# Walking a nanobody across a DinB family protein, mutation by mutation

The target here is a DinB family protein from a Cellvibrionales bacterium, possibly a single domain of it. Proteins of this family are typically compact helical bundles. The binder is a nanobody, and both chains are numbered sequentially from their first residue, so the numbers won't match antibody schemes.

Target sequence: MLQQNNCFLLKRFLTIIESLTDGQYLLDKQPLFNSSVGAHTRHVLDHYQAFIDGLPMGHINYDARARVSDVELNRTVAIEKINSIITCIAQIDNHDQALLVSVDVGMPENEDVVPQRSTVGRELTFLHGHLVHHEALVAFILRAQNVSLDVDNVGLAPSTVKHREAL

Starting binder: QVQLVETGGGLVQAGGSLRLSCAASGNISGIIAMGWFRQAPGKQRELVAAIVGEDNTEYADSVKGRFTISRDNTKGSVYLQMNSLKPEDTAVYYCAALDSRRSVLLLFYWGRGTQVTVSS

Computed backbone of the complex, before any changes:
């Protein structure tokens, strides 16, 4: 269930990213959020990859960002990465598996970061909410660029925005 | 389906204030973000402010420091407090809601708009 919910959102996010031009993916002009669609994509995928990489050892470090050099600036690399993550997440079935989680939450430099106890299911719940949040930011960024998130591009039955300008 | 109704527009002198309200009704459980867009005559619709979740707010540079977006989670309402209004703020203001039904759709819903006119 949780892995299926995550895969569904990742597939929806993939469809959005696939529908863009490289220019739309890279555009970082104001007015909103001080970042590009690519930056939000990299941020989301870093978290999923950190989760996947930490599963075999039972320790997830969301601040360890090894191998995420091109996602922000290369839409094709991002698409490949999303597909790889979907494949990995779809195979997860032990939600009660115990984990340790490390996150740099901006603690004072004189305090140690203490890993927190969690489970696979708890982290999938976090990743789901995290993706929902950034997908919403991406949707508003794209709408501000006058990019339509046409559900026909994702194979869904859309409600058309009734206030679109006349032709 | 979701319906959005804006209120609070009107005519105001430059330097004045208005507060816009948007009430969402219908099946609102899937709404994850709300915002305000505006459209001046002869121009494209532009984003003014958005609120994602409960309190993550963002603003267009042209309104930052003058406008404040807020949300009443108990009523499914979003508000735009507009201070220090300028003639260039004159536009029809539209409420928008992003519905992220977890299993199926990512949809924007729009209100009918409310006119704001700022006279010099």
């Amino acid at each position: 269930m949780l892995q299926q919910n995550n895969c569904f959102l990742l597939k929806r996010f993939l469809t959005i990213i696939e529908s863009l031009t490289d220019g739309q993916y890279l555009l970082d002009k104001q007015p909103l959020f001080n970042s590009s669609v690519g930056a939000h994509t990299r941020h989301v995928l870093d978290h999923y990859q950190a989760f996947i990489d930490g599963l075999p050892m039972g320790h997830i470090n969301y601040d360890a960002r090894a191998r995420v050099s091109d996602v922000e600036l290369n839409r094709t690399v991002a698409i490949e990465k999303i597909n790889s993550i979907i494949t990995c997440i779809a195979q997860i079935d032990n939600h009660d598996q115990a984990l340790l989680v490390s996150v740099d939450v901006g603690m004072p430099e004189n305090e140690d970061v203490v890993p927190q106890r969690s489970t696979v299911g708890r982290e999938l719940t976090f990743l789901h909410g995290h993706l929902v949040h950034h997908e919403a930011l991406v949707a508003f960024i794209l709408r501000a660029q006058n990019v339509s998130l046409d559900v026909d591009n994702v194979g869904l039955a859309p409600s058309t925005v009734k206030h679109r300008e006349a032709l | 389906q979701v319906q959005l109704v804006e209120t609070g527009g009107g005519l105001v002198q430059a330097g004045g204030s208005l507060r816009l309200s948007c009430a969402a009704s219908g099946n609102i459980s899937g709404i994850i973000a709300m915002g305000w867009f505006r459209q001046a005559p002869g121009k494209q619709r532009e984003l003014v402010a958005a609120i994602v979740g409960e309190d993550n707010t963002e603003y267009a540079d042209s309104v930052k420091g003058r406008f404040t977006i807020s949300r009443d989670n108990t009523k499914g309402s979003v508000y735009l407090q507009m201070n220090s209004l300028k003639p260039e703020d004159t536009a029809v203001y539209y409420c928008a809601a992003l519905d992220s039904r977890r299993s199926v759709l990512l949809l924007f819903y729009w209100g009918r708009g409310t006119q704001v006119t700022v006279s010099s």

The site combined two target helices, one around F8 and R12 and the other running from H128 to R143, with nearby loops including L149 to L156. Its center was greasy, built on V132, A136 and F140, while R12 and R143 added positive charge. In the starting nanobody, I32, A33, V52, L98 and F108 covered the greasy part, and the rest of CDR3 reached toward R12 and L156.

All structures and effects below were computed by a prediction model, not measured, and real binding may differ.

## L107G

L107, in CDR3, had no steady contact with the target. This variant swapped it for glycine. The modeled complex suggests that L107G, versus the template, greatly loosened binding, so the template stayed as it was. G107 touched nothing steadily either, but the pose shifted: S100 lost its hydrogen bond to the target's R12, L105 lost L156 and L106 lost R12. Glycine's extra flexibility may have unsettled the loop.

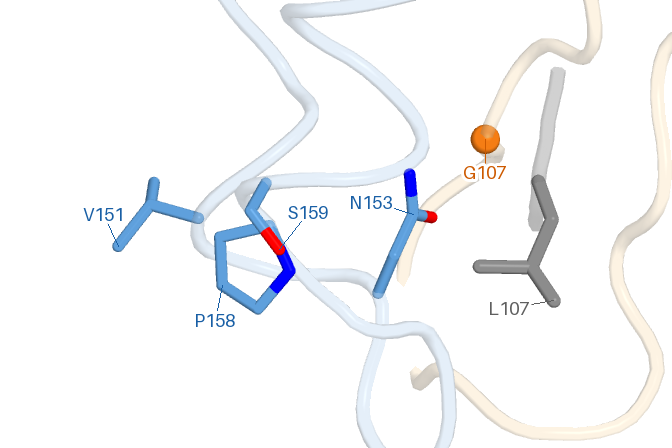
Close-up of L107G, with the old side chain in gray, the new one in orange and the target's V151, N153, P158 and S159 in blue. Throughout, dashed lines are the polar contacts of just the one model drawn; the text goes by what most predictions agree on, which may be fewer bonds.

## S100G

S100, also in CDR3, hydrogen-bonded to the target's R12. The mutation removed its side chain. My comment on S100G: it was predicted to help binding, and it became the new template. G100 still held R12, now through its backbone, although L105 lost its packing on L156 as the pose shifted. The contacts alone don't explain the gain.

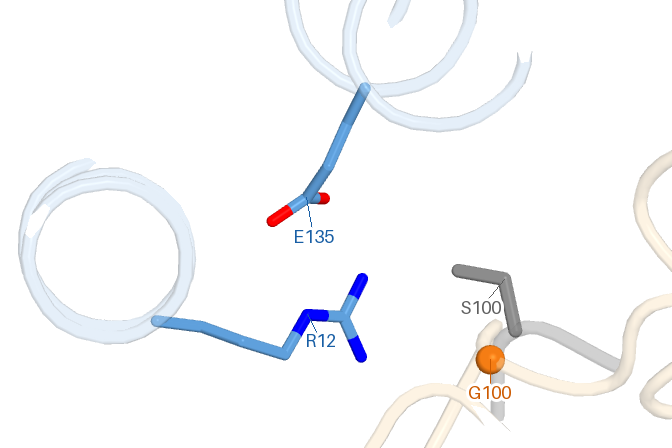
Close-up of S100G near the target's R12 and E135.

## L98F/L106T/F108L

Three CDR3 residues changed together. L98 packed on the target's A136, A139 and F140; L106 packed on R12 and E135, with a backbone hydrogen bond to R164; F108 covered A139, F140 and R143. Per the model, L98F/L106T/F108L probably lowered affinity by a wide margin, and the template was kept. The prediction gave no dependable placement, so there were no new contacts to read. Losing an aromatic ring at 108 and a greasy side chain at 106 may both have hurt, but the blame can't be divided.

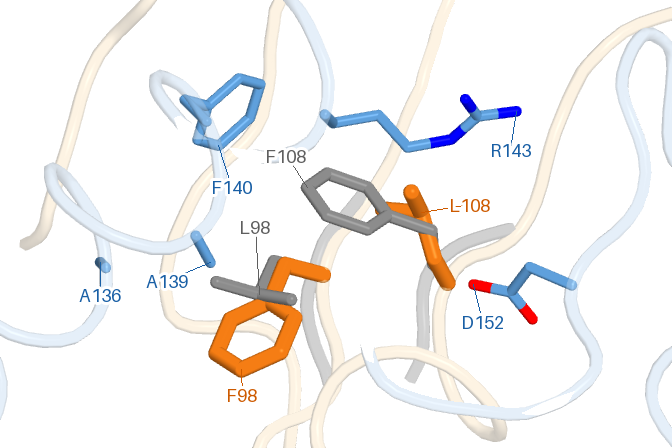
Close-up of L98F and F108L, the variant laid onto the earlier design's pose, with the target's A136, A139, F140, R143 and D152.

## E58Y/V104W/L107R

E58, in CDR2, packed on the target's F33. In CDR3, V104 packed on F8 and L107 on R164. It was through E58Y/V104W/L107R that the binder was modified, and its predicted affinity for the target rose; all three mutations went into the template. Y58 packed on L32, F33 and L137 and hydrogen-bonded to H133. W104 spread over F8, K11, R12 and A157, while R107 found no steady partner. The larger aromatic surfaces plausibly helped, though the mutations weren't separated and a few contacts of F37, L98 and L106 were lost.

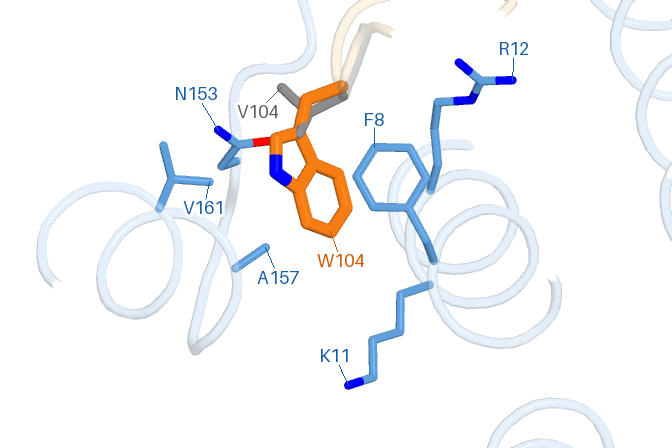
Close-up of V104W, the old binder laid onto the new pose, with the target's F8, K11, R12, N153, A157 and V161.

## L105A

L105, in CDR3, had no steady target contact in the new template. This variant trimmed it to alanine. The modeled complex suggests that L105A left binding about the same as in the template, which was not changed. A105 made only marginal contact with the target's R12, V151 and D152, in keeping with a side chain that had little to lose.

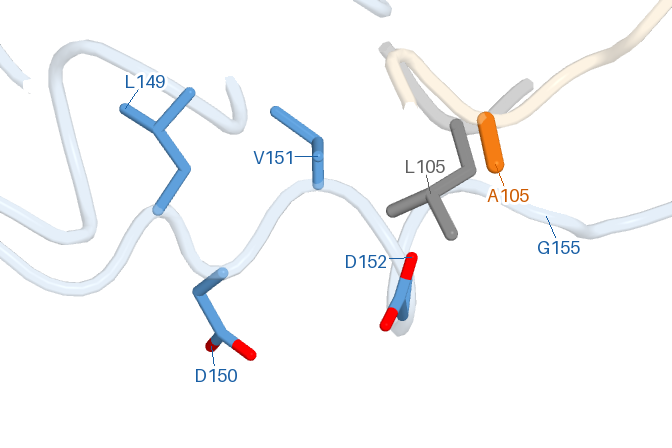
Close-up of L105A beside the target's L149, D150, V151, D152 and G155.

## M34S/G35I/W104F

M34 and G35, in CDR1, only grazed the target's F140, while W104 packed on F8, K11, R12 and A157. My comment on M34S/G35I/W104F: the set was predicted to hurt binding badly, and the template stayed. F104 kept F8, K11 and R12 and exchanged A157 for V154. I35 now packed on F140, but F37 and L47 both lost that residue, and V52 lost L137. The added bulk at 35 may have crowded its neighbors, though the trial didn't isolate it.

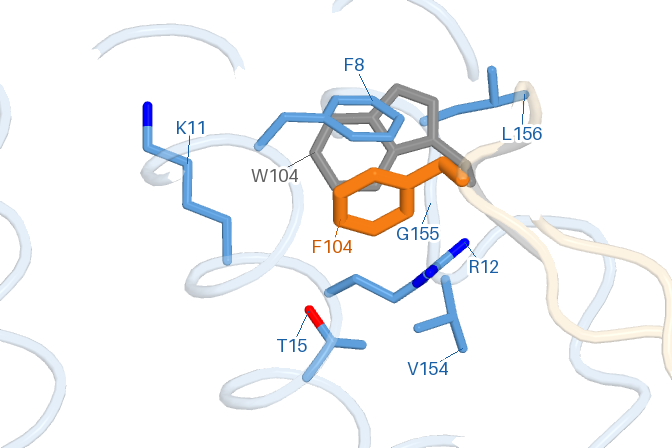
Close-up of W104F with the target's F8, K11, R12, T15, V154, G155 and L156.

## L105V

Position 105 came up again, this time as valine; the template's L105 still had no steady contact. Per the model, L105V probably did not alter affinity appreciably, and it wasn't carried forward. V105 packed on the target's D152, Y58 gained packing on H133 and D61 on P31, while W104 lost A157. A greasy side chain against an acid is a weak match, which may be why the new contact added little.

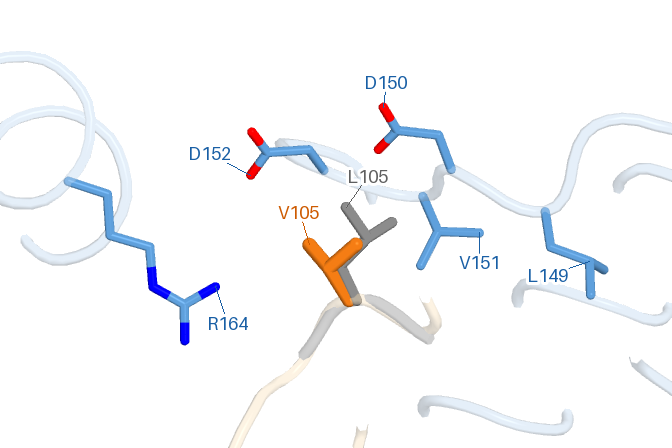
Close-up of L105V with the target's L149, D150, V151, D152 and R164.

## W104R

W104 still packed on the target's F8, K11, R12 and A157. This mutation exchanged the aromatic ring for a positive charge. It was through W104R that the binder was modified, and its predicted affinity held about steady, so the template kept W104. R104 packed only on F8 and sat near the like-charged R164. L98 gained F140 and L47 lost F33. On contacts alone I'd have expected a cost, and they don't explain why none appeared.

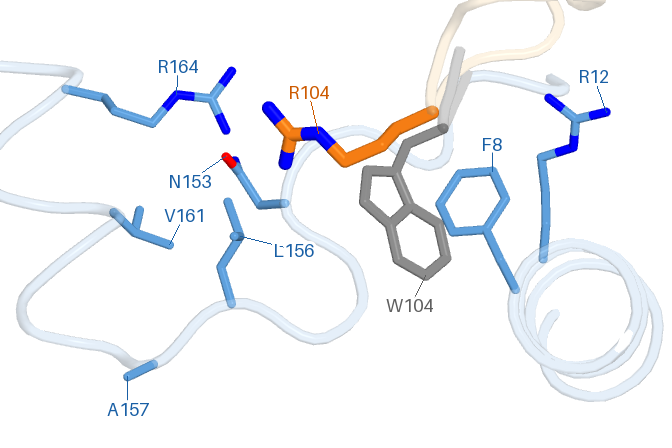
Close-up of W104R with the target's F8, R12, N153, L156, A157, V161 and R164.

## I32E/L106R/F108I

I32, in CDR1, packed on the target's V132 and A136. L106 packed on R12 and I16, and F108 on A139, F140 and R143. The modeled complex suggests that I32E/L106R/F108I loosened binding severely, and the template was retained. No trustworthy pose emerged. An acid facing a greasy patch and an arginine facing R12 both look unfavorable, but which mutation did the harm is unknown.

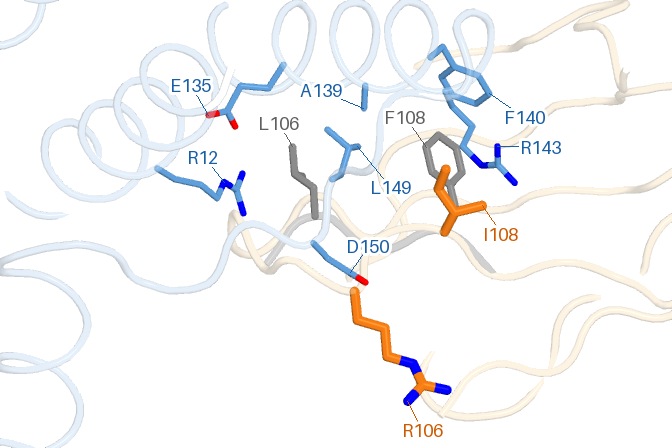
Close-up of L106R and F108I, the variant laid onto the earlier design's pose, with the target's R12, E135, A139, F140, R143, L149 and D150.

## I32V/S103K/F108I

I32 and F108 had the same target contacts as before, and S103, in CDR3, held R12 through a backbone hydrogen bond. My comment on I32V/S103K/F108I: it was predicted to hurt binding severely, leaving the template alone. Again the model couldn't settle on a pose. I32V is a mild change, so lysine near the positive R12 or the loss of the ring at 108 seems the likelier problem, but that is a guess.

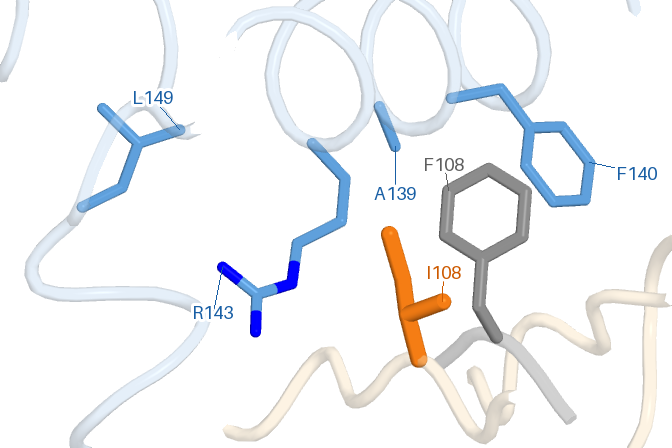
Close-up of F108I with the target's A139, F140, R143 and L149.

## A33L/M34L/G35L

This variant put leucine at three neighboring CDR1 positions. A33 packed on the target's F140, which M34 and G35 only brushed. Per the model, A33L/M34L/G35L probably lowered affinity drastically, and the template held. The placement was too uncertain to interpret. Extra bulk at A33 and G35 may not have fitted beside F140.

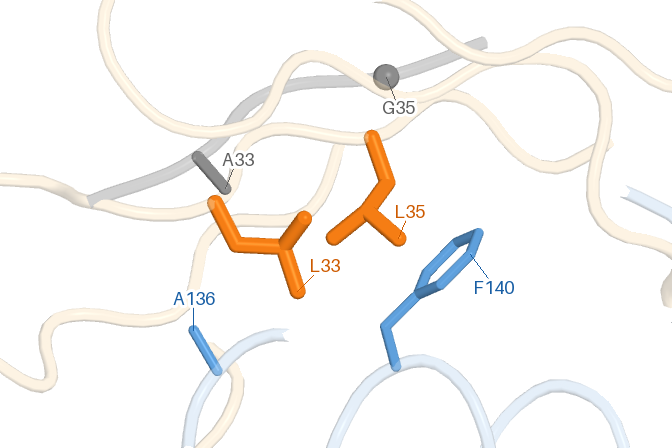
Close-up of A33L and G35L with the target's A136 and F140.

## L105Y

Here L105, still without a steady contact, became a large aromatic residue. It was through L105Y that the binder was modified, and its predicted affinity stayed about level; the template was unchanged. Y105 lightly brushed the target's R12, N153, V154, A157 and P158, and L47 lost F33. The ring apparently never settled against a surface.

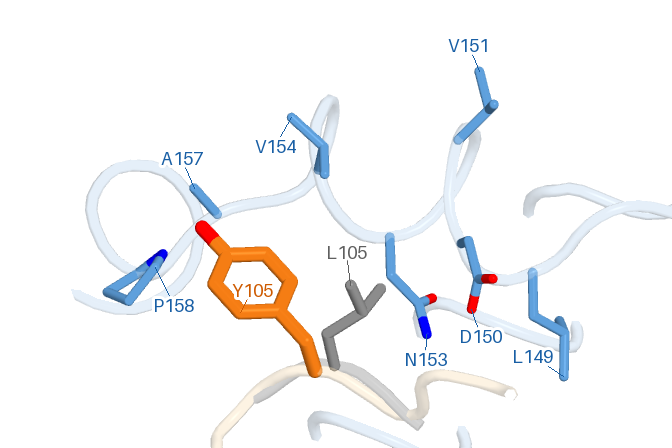
Close-up of L105Y with the target's L149, D150, V151, N153, V154, A157 and P158.

## G35Q/V52L/L98F

G35 grazed the target's F140, V52 in CDR2 packed on H133, A136 and L137, and L98 packed on A136 and A139. The modeled complex suggests that G35Q/V52L/L98F loosened binding by a large amount, so the template remained. It, too, lacked a reliable pose. All three side chains grew, so crowding is a reasonable suspicion, with no single culprit identified.

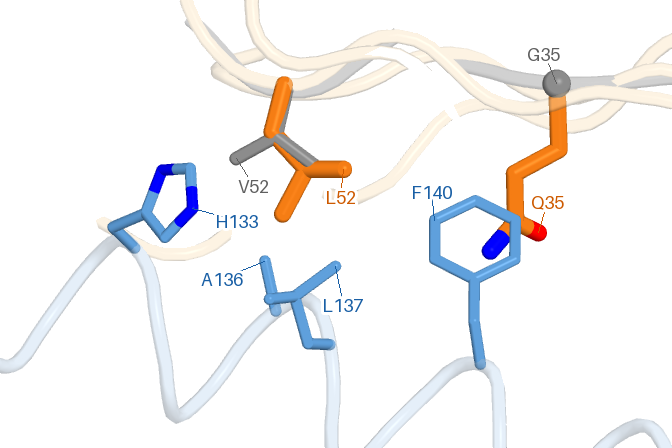
Close-up of V52L and G35Q, the variant laid onto the earlier design's pose, with the target's H133, A136, L137 and F140.

## Y58L/S103Y/L105A

Y58 packed on the target's L32, F33 and L137 and hydrogen-bonded to H133. S103 held R12 through its backbone, and L105 had no steady contact. My comment on Y58L/S103Y/L105A: together they were predicted to help binding, and they became part of the template. L58 kept only L137, but N56 now hydrogen-bonded to H133. Y103 packed on N5, F8, L9 and V154, and the backbones of R102 and A105 both reached R12. W104 gave up F8, K11 and R12 for a backbone hydrogen bond with N153. Y103's aromatic packing may be the main gain; L105A had been neutral by itself.

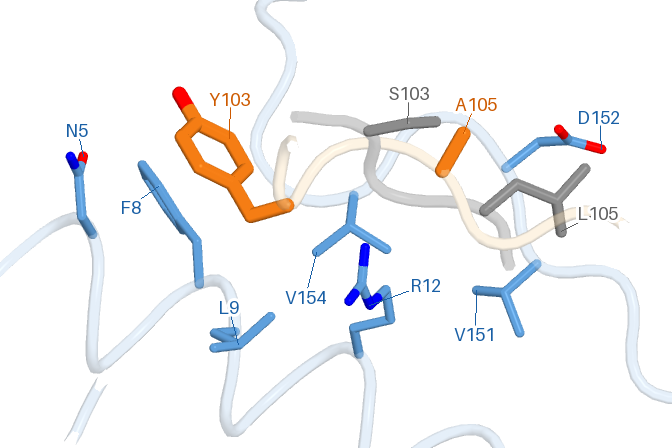
Close-up of S103Y and L105A, the old binder laid onto the new pose, with the target's N5, F8, L9, R12, V151, D152 and V154.

## Y103D

Y103 packed on the target's N5, F8, L9 and V154. This variant replaced it with aspartate. Per the model, Y103D probably lowered affinity, and the template kept Y103. D103 held R12 only through its backbone. W104 regained F8 and K11 but lost its backbone bonds with N153 and V154. A small acid can't replace the packing of an aromatic ring, which likely explains the drop.

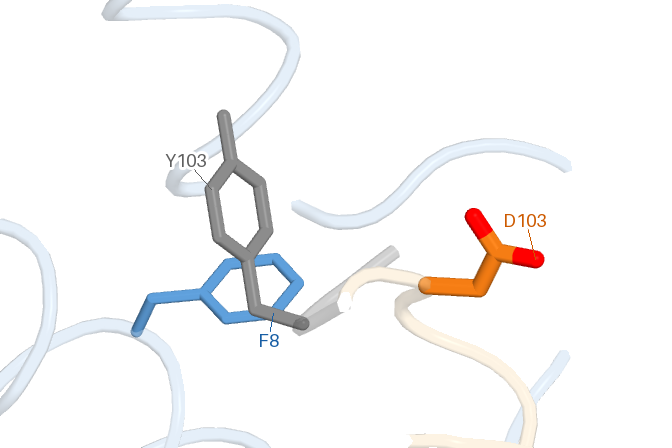
Close-up of Y103D at the target's F8, the old binder laid onto the new pose.

## Where it ended up

The overall best was the Y58L/S103Y/L105A variant, which also carried S100G, V104W and L107R. It was predicted to bind far better than the starting nanobody.

Final binder: QVQLVETGGGLVQAGGSLRLSCAASGNISGIIAMGWFRQAPGKQRELVAAIVGEDNTLYADSVKGRFTISRDNTKGSVYLQMNSLKPEDTAVYYCAALDGRRYWALRFYWGRGTQVTVSS

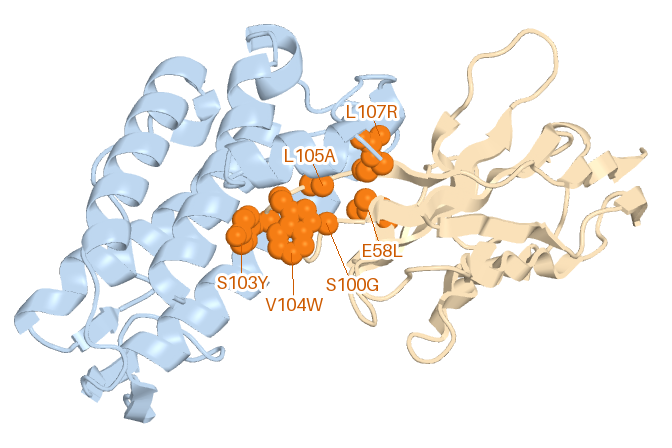
The whole final complex, target in pale blue and binder in pale orange, with side chains that differ from the start shown as orange spheres.

## What this target wants from a binder

The predictions favor a greasy core against the target's V132, A136 and F140, supplied by I32, A33, V52, L98 and F108. Every variant that altered one of these fared far worse, though always in combination, so each residue's own share is unproven. Keep an aromatic at 108, avoid a charge at 32, and be wary of bulk at 33, 35 and 98.

Around the target's R12, they favor glycine at 100, the one gain seen from a single mutation, and an aromatic at 103, where aspartate alone was worse. Leucine at 106 is the safer choice, since threonine and arginine appeared only in failed sets. At 107, avoid glycine; arginine came in with a successful set and, in the final model, formed salt bridges with the target's D150 and D152.

Some positions look forgiving. Alanine, valine and tyrosine at 105 each changed little when tried alone, and arginine matched tryptophan at 104 before Y103 was present. At 58, tyrosine and then leucine arrived in improving sets, so a greasy or aromatic residue looks better suited than the original acid, though neither was tested alone.